# Side-chain recognition between a minibinder and a head-tail connector protein

The target was the head-tail connector protein from Ruminococcus sp.

Target sequence: MAVSNEIEAVKVSLRINTVLFDDEISALIDSAKSDMAGAGVDVNDKNSTALVMQAIKFYCRAYFSVTADSEWARHYEDLRDAMAARGAQTE

Starting minibinder: SLYEEIRRDVVERARRLAARDPEAAELVARNADRIVRALVRAVEKGLSKEEVERGLRQIFPGMPRAVARGFAESAQRRREERRA

The two are predicted to dock like this:
Amino acid sequence: MAVSNEIEAVKVSLRINTVLFDDEISALIDSAKSDMAGAGVDVNDKNSTALVMQAIKFYCRAYFSVTADSEWARHYEDLRDAMAARGAQTE
Amino acid sequence: SLYEEIRRDVVERARRLAARDPEAAELVARNADRIVRALVRAVEKGLSKEEVERGLRQIFPGMPRAVARGFAESAQRRREERRA
Repeated sequence: MAVSNEIEAVKVSLRINTVLFDDEISALIDSAKSDMAGAGVDVNDKNSTALVMQAIKFYCRAYFSVTADSEWARHYEDLRDAMAARGAQTE
Repeated sequence: SLYEEIRRDVVERARRLAARDPEAAELVARNADRIVRALVRAVEKGLSKEEVERGLRQIFPGMPRAVARGFAESAQRRREERRA
């Protein structure tokens, strides 16, 4: 479950100032973390906190919008895969 | 349930829009679940009509003001019913 400061960070990134969609944003954050974990990213690694948050922002930008097509999905996937590759090197 | 009551309101508004403003009706239909969840949230948080209208138009800028206002009025009506 997404914590309050993650929701607020995403809202700042997306320039959202309404609470109407907080539940949707929370669900998207959880989806991003699940997808990252499935790709091999350690989402709880304290050394990766900033990168994980950046990936979450890309994911939410890609999937919160009213359009399905977004270059932000590609940015998310690239960052996810880079983080996963880094983790594989240390395991 | 509140969700189902609000979903009925949203579906009915989309149906009424279809002839007069088919682009708005498509926007509403495409985003129906998101709009319903937002309106449920509005009732739960006790947001004013103005806050709801503004929030909907921020996220769905193609939504006409009158449509957003109508949704806000629906949420207000359901909120008042729950307090009665």

All structures and outcomes here were predicted computationally, and none was tested by experiment.

## Round 1

Arg16Ala + Ala38Leu was predicted to impair binding severely relative to the starting design. Binder Ala38, on helix 2, had rested against target Leu20 and Phe21, while binder Arg16 had made no lasting contact. The variant could not be placed reliably, perhaps because leucine needed more room than this hydrophobic patch allowed.

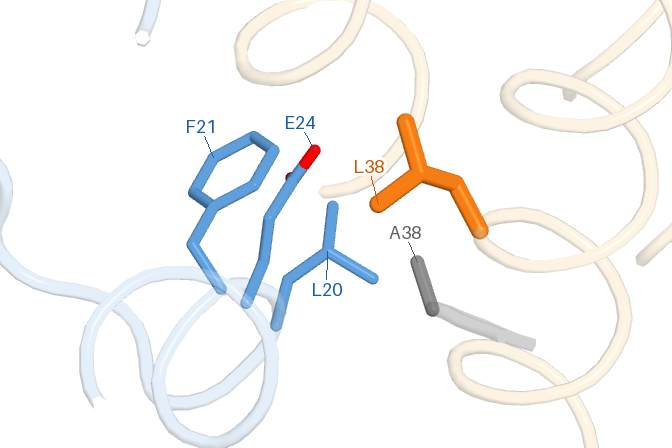
Ala38Leu is shown with the old side chain gray, the new one orange and target Leu20, Phe21 and Glu24 blue. In every panel, a dashed line is a polar contact in that particular model; the text follows the consensus of the predictions, so the two can differ.

## Round 2

With Arg34Asn + Arg54Tyr + Gly55Gln, predicted binding was far weaker, and the binding mode became uncertain. Binder Arg34 had formed a salt bridge with target Glu24 and a hydrogen bond to the backbone of target Phe64. Short, neutral asparagine probably could not reproduce these, and glutamine at binder position 55 may have crowded target Thr18, Leu20 and Phe21.

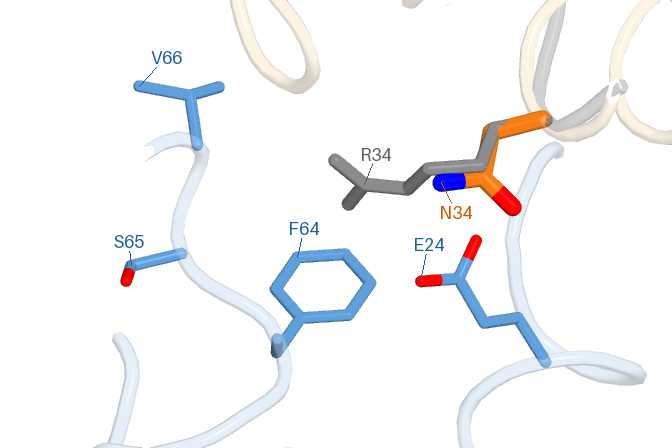
Arg34Asn is overlaid on the earlier pose near target Glu24 and Phe64.

## Round 3

Ala42Ile + Leu56Met + Gln58Met was far inferior by the score and gave no dependable complex. Binder Gln58, on helix 3, had hydrogen-bonded to the target backbone at Arg15 and Asn17, a role poorly suited to methionine. The other replacements reshaped the surface facing target Leu20, so the cause remained ambiguous.

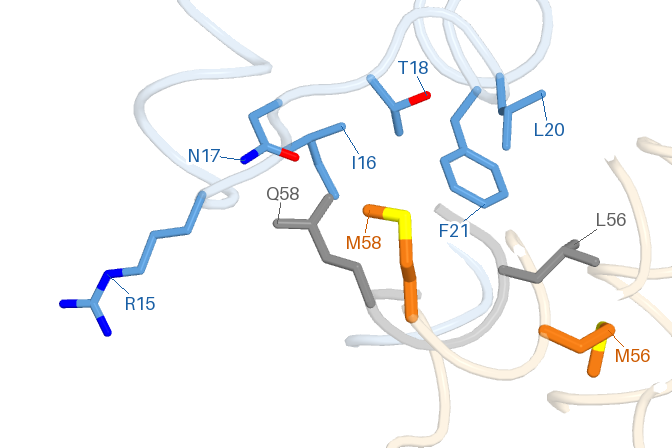
Gln58Met and Leu56Met appear with target Arg15, Asn17 and Leu20.

## Round 4

Ala42Gly + Gln58Glu was predicted to improve binding and became the best design so far. The backbone hydrogen bonds of binder residue 58 shifted from target Arg15 and Asn17 to Asn17 and Thr18. Binder Gly42, like the alanine, only grazed target Leu20, but binder Val52 now packed against that leucine. Removing a methyl group may have allowed a closer fit, although neither replacement was tested alone.

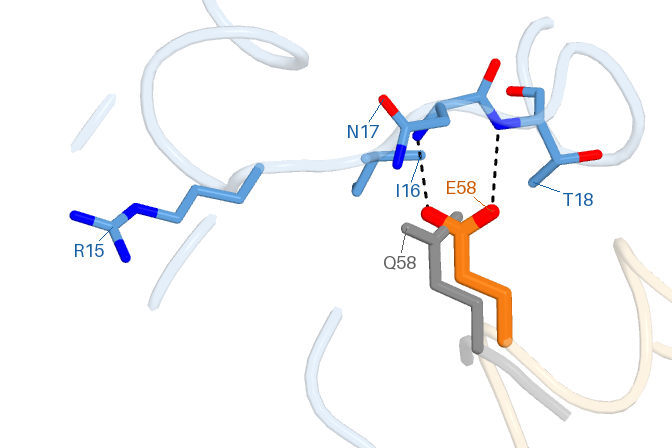
Gln58Glu is shown beside target Arg15 through Thr18.

## Round 5

Predicted binding was much weaker after Val52Tyr + Glu58Gln + Gly70Ala. Binder Tyr52 still met target Leu20, but Gln58 returned to the target backbone at Arg15 and Asn17, and both it and binder Ile59 lacked the previous contacts with target Thr18. The bulky tyrosine may have displaced helix 3. Binder position 70 stayed out of steady contact.

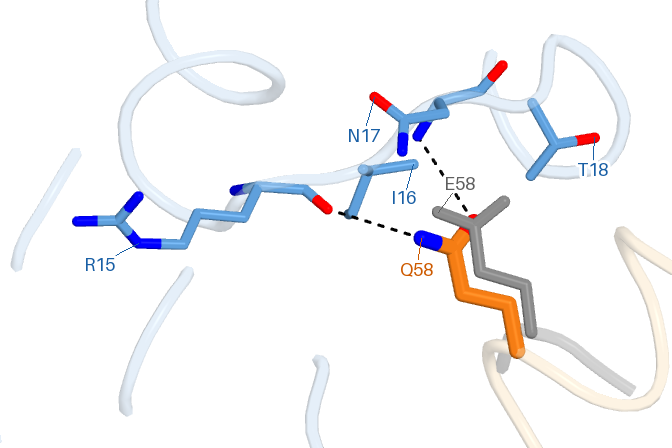
Glu58Gln appears with target Arg15, Asn17 and Thr18.

## Round 6

Arg37Ile + Leu56Trp + Glu58Ile was predicted to impair binding greatly, leaving no convincing arrangement of the chains. Isoleucine could not supply the side-chain hydrogen bonds that binder Glu58 had made to target Asn17 and Thr18. Tryptophan may also have overfilled the space where binder Leu56 met target Leu20.

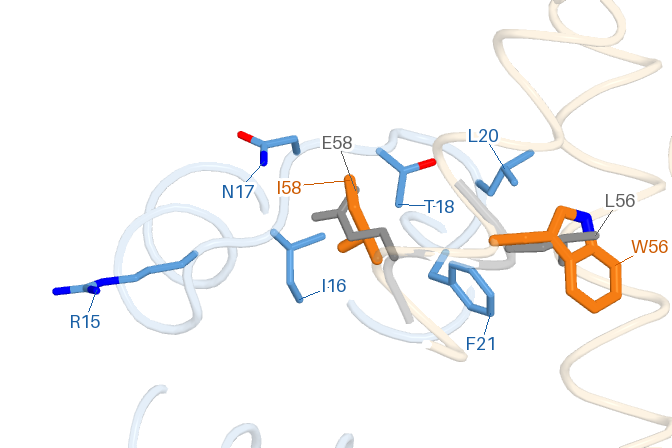
Glu58Ile and Leu56Trp are overlaid on the earlier pose near target Asn17, Thr18 and Leu20.

## Round 7

Glu58Gln + Ile59Val + Arg79Val was superior by the score to the round 4 design and was carried forward. This time binder Gln58 kept the backbone bonds to target Asn17 and Thr18, adding another hydrogen bond to Asn17 and packing against Ile16. Its amide, both donor and acceptor, plausibly suited this loop, though round 5 showed that glutamine guaranteed no gain.

The smaller binder Val59 retained target Ile16, Phe21 and Phe64 while giving up Thr18. Binder Arg41 stopped packing against target Asp23 but kept their salt bridge, and binder position 79 had no stable contact before or after.

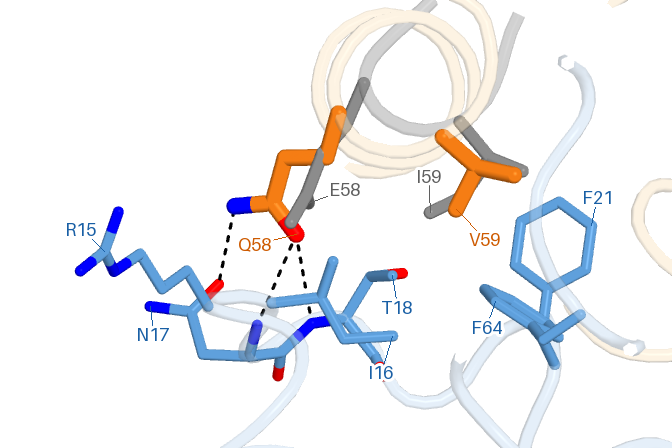
Glu58Gln and Ile59Val are shown with target Ile16, Asn17, Thr18, Phe21 and Phe64.

## Round 8

Arg34Lys + Val59Leu + Phe60Ile made predicted binding far weaker, and no reliable complex emerged. Binder Arg34 had linked target Glu24 and Phe64, while binder Val59 and Phe60 had both pressed on target Phe21. Because charge and hydrophobic character were preserved, reach or shape probably mattered at one or more of these sites.

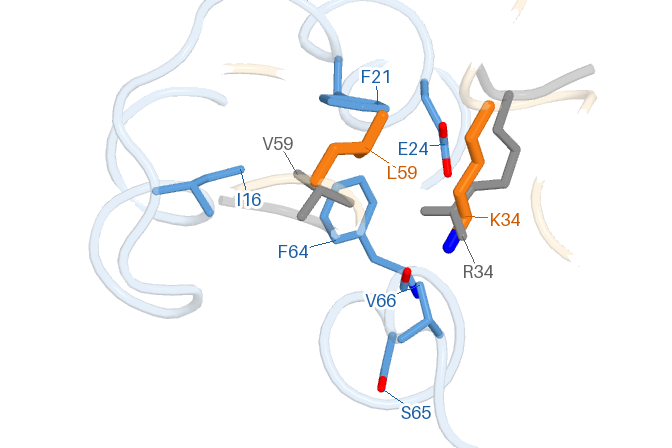
Arg34Lys and Val59Leu are overlaid on the earlier pose near target Phe21, Glu24 and Phe64.

## Round 9

By the score, Gly42Met + Gln58Leu was greatly inferior, and the binder's placement was unresolved. Leucine removed the amide that had held target Asn17 and Thr18, and methionine added bulk beside target Leu20. As in round 3, either lost hydrogen bonds or crowding could have been responsible.

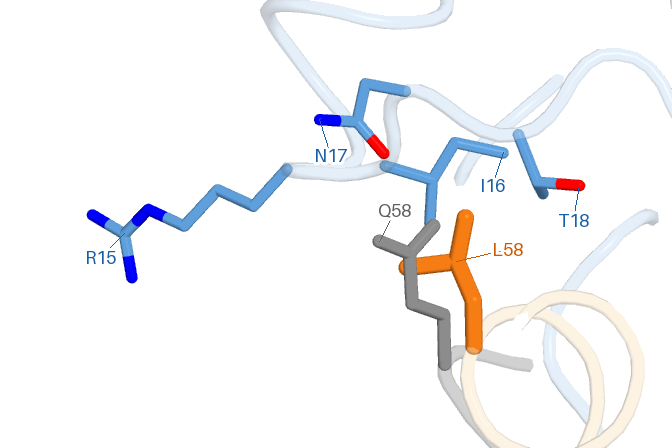
Gln58Leu is overlaid on the earlier pose beside target Asn17 and Thr18.

## Round 10

Glu12Arg + Arg41Glu + Leu47Gln gave stronger predicted binding and became the best design so far. Binder Arg41 had formed a salt bridge with target Asp23. Glu41 instead packed against that aspartate and hydrogen-bonded to its backbone, while staying on target Leu20. Binder loop residue 47 moved from target Leu20 to Val19, and binder Lys45 gained packing on target Val19 and a salt bridge with target Asp22.

These gains apparently outweighed the repulsion between binder Glu41 and target Asp23. No single replacement could be credited, although position 12 made no persistent target contact.

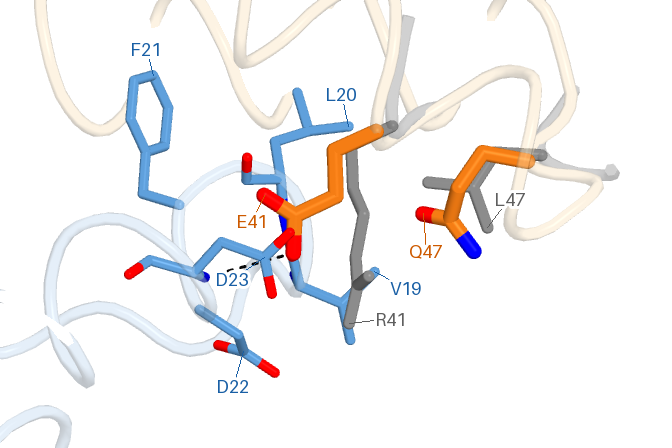
Arg41Glu and Leu47Gln appear with target Val19 through Asp23.

## Round 11

Ala38Val + Leu56Phe + Phe60Gln was predicted to impair binding sharply, with no trustworthy pose. Binder Phe60 had covered target Phe21 and Val66, a nonpolar surface unlikely to favor glutamine. The other two replacements enlarged side chains already touching target Leu20.

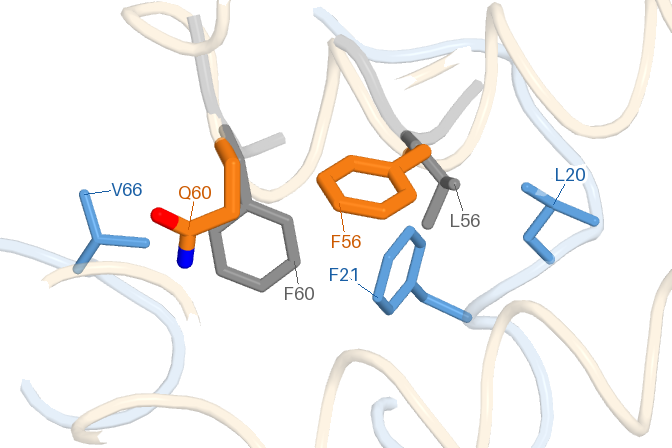
Phe60Gln and Leu56Phe are overlaid on the earlier pose near target Leu20, Phe21 and Val66.

## Round 12

Predicted binding was far weaker with Glu41Arg + Gly55His, and the complex was poorly defined. Arginine had been accommodated at binder position 41 earlier, so suspicion fell on histidine. Its ring may not have fitted where glycine had just brushed target Thr18, Leu20 and Phe21.

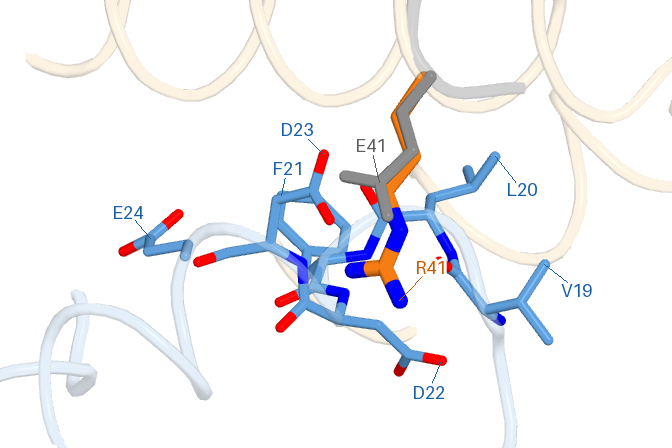
Glu41Arg is overlaid on the earlier pose near target Leu20 and Asp23.

## Round 13

Arg34Met + Glu41Lys + Lys45Leu was inferior by the score. Binder Met34 exchanged arginine's polar bonds for packing against target Phe21, Glu24 and Phe64. Binder Leu45 lost the salt bridge to target Asp22 and scarcely reached Val19. Binder Lys41 and Arg37 formed salt bridges with target Asp23 and Glu24, respectively, but these seemingly could not compensate, as binder Gln47, Val52 and Leu56 also lost their packing on target Val19 or Leu20.

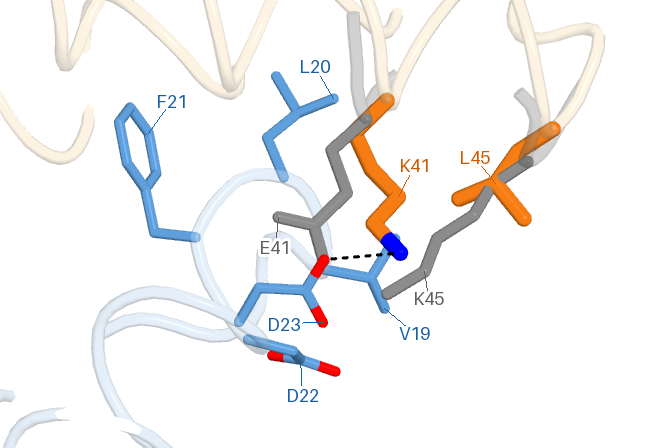
Glu41Lys and Lys45Leu are shown with target Val19, Asp22 and Asp23.

## Round 14

Ala38Phe + Glu41His + Lys45Ile led to much weaker predicted binding. The three binder positions left the target's Val19 to Asp23 stretch for a different site, spanning target Asp30 to Ala37. Phenylalanine may have been too large for alanine's place against target Leu20 and Phe21, and isoleucine could not preserve lysine's salt bridge.

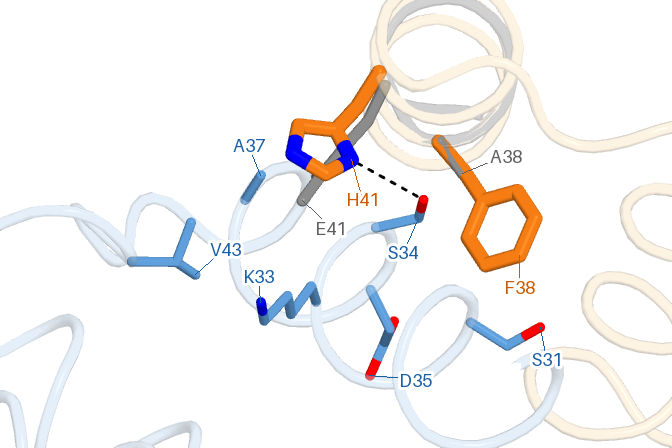
Glu41His and Ala38Phe appear near target Ser31, Lys33 and Ser34, with the old binder overlaid on the new pose.

## Round 15

Arg34Pro + Gln47Thr + Phe60Leu was far inferior by the score and could not be positioned with confidence. Proline removed the side chain that had bonded to target Glu24 and Phe64, and may have distorted helix 2. The smaller residues at binder positions 47 and 60 probably offered less packing to target Val19, Phe21 and Val66.

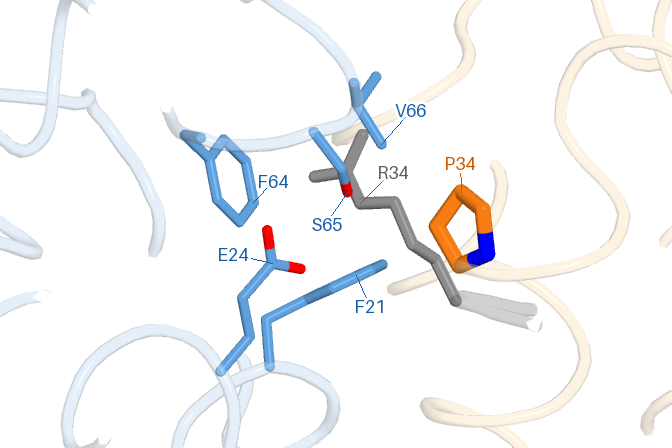
Arg34Pro is shown with target Glu24 and Phe64.

## Round 16

Glu41Arg + Lys45Glu + Val52Tyr was predicted to impair binding. Binder Arg41 recovered its salt bridge with target Asp23, but Glu45 lost the bridge to target Asp22 and the bond to the Val19 backbone. Binder Tyr52 remained on target Leu20, binder Gln47 shifted onto it, and binder Leu56 lost contact with it. As in round 13, pairing with Asp23 seemed insufficient to offset the surrounding losses.

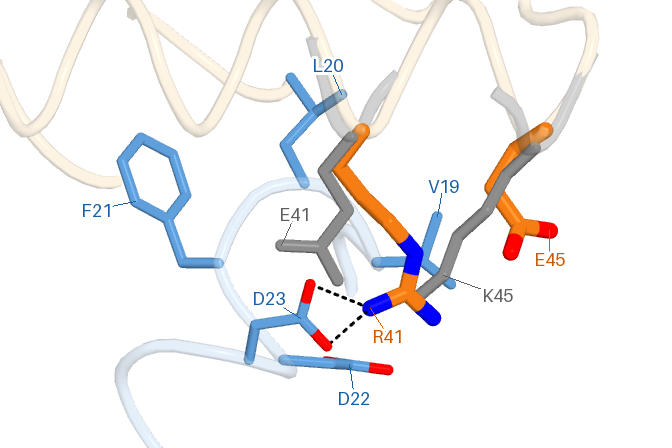
Glu41Arg and Lys45Glu appear with target Val19, Asp22 and Asp23.

## Round 17

After Asn31Leu + Ala38Ser + Val59Tyr, predicted binding was much weaker, with no clear binding mode. Tyrosine probably exceeded the space binder Val59 had occupied among target Ile16, Phe21 and Phe64, while serine brought a hydroxyl to a nonpolar contact. Binder Asn31 had only skimmed target Val66.

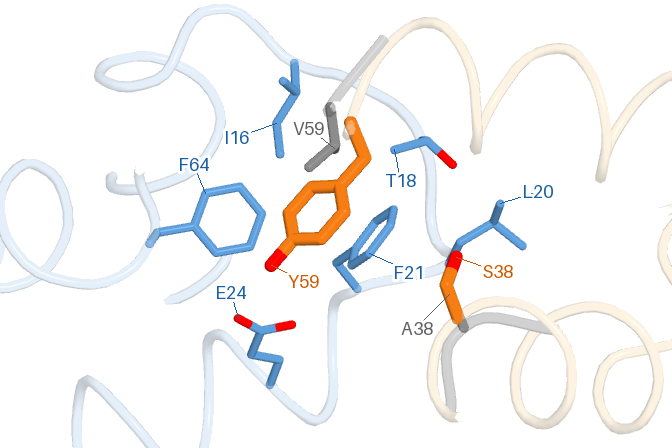
Val59Tyr and Ala38Ser are overlaid on the earlier pose near target Ile16, Leu20, Phe21 and Phe64.

## Round 18

Ala38Glu + Glu41Leu + Phe60Glu was predicted to impair binding severely, and no credible complex resulted. Keeping the old pose would likely have buried two carboxylates against target Leu20, Phe21 and Val66, at a high cost in lost hydration. Leucine's side chain also could not hydrogen-bond to the backbone of target Asp23.

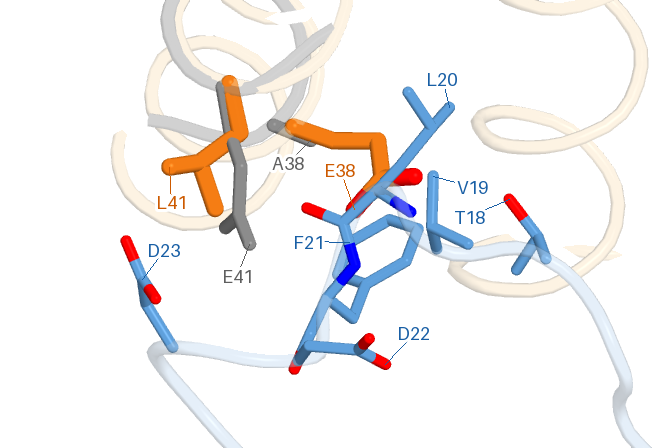
Glu41Leu and Ala38Glu are overlaid on the earlier pose near target Leu20, Phe21 and Asp23.

## Round 19

Ala38Asp + Gln58Arg + Val59Ile was greatly inferior by the score, and its pose was uncertain. Isoleucine had fitted at binder position 59 before. Likelier causes were aspartate's charge against target Leu20 and Phe21, or arginine's length where glutamine had bonded to target Asn17 and Thr18.

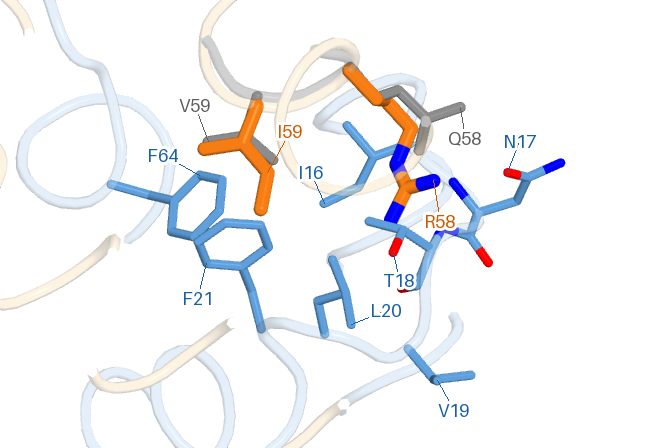
Val59Ile and Gln58Arg are overlaid on the earlier pose near target Ile16, Asn17, Thr18 and Phe21.

## The best design and what the predictions favored

The round 10 design was best overall, with far stronger predicted binding than the start and a confidently modelled interface. It carried Glu12Arg + Arg41Glu + Ala42Gly + Leu47Gln + Ile59Val + Arg79Val, position 58 having returned to glutamine.

Final minibinder: SLYEEIRRDVVRRARRLAARDPEAAELVARNADRIVRALVEGVEKGQSKEEVERGLRQVFPGMPRAVARGFAESAQRRVEERRA

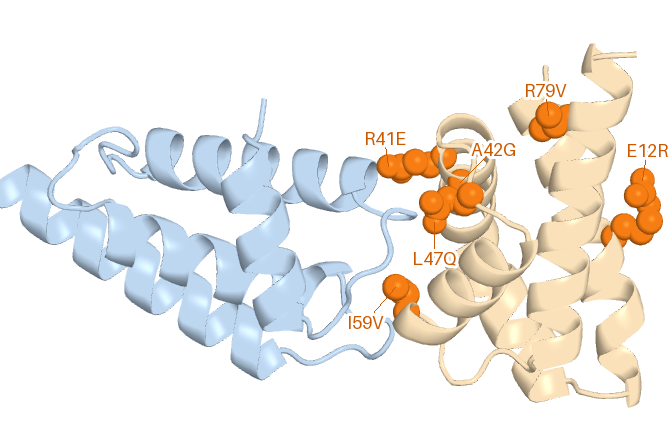
The final complex shows the target pale blue, the binder pale orange and side chains differing from the start as orange spheres.

The predictions favored a closely fitted nonpolar center. Binder Ala38, Val52 and Leu56 surrounded target Leu20, while compact Val59 and aromatic Phe60 on the binder covered target Ile16, Phe21, Phe64 and Val66. Around this center they favored polar side chains that reached the target's backbone: Gln58 at target Asn17 and Thr18, Glu41 at target Asp23, Arg34 at target Phe64 and Lys45 at target Val19. The last two also paired with target Glu24 and Asp22, respectively, and binder Gln47 added packing on Val19.

Because replacements always came in groups, each preference remained an inference. On the binder, the predictions disfavored anything larger than alanine at 38, added bulk at 42, 52, 55 or 56, a nonpolar residue or arginine at 58, leucine or tyrosine at 59, and the loss of Arg34, Lys45 or Phe60.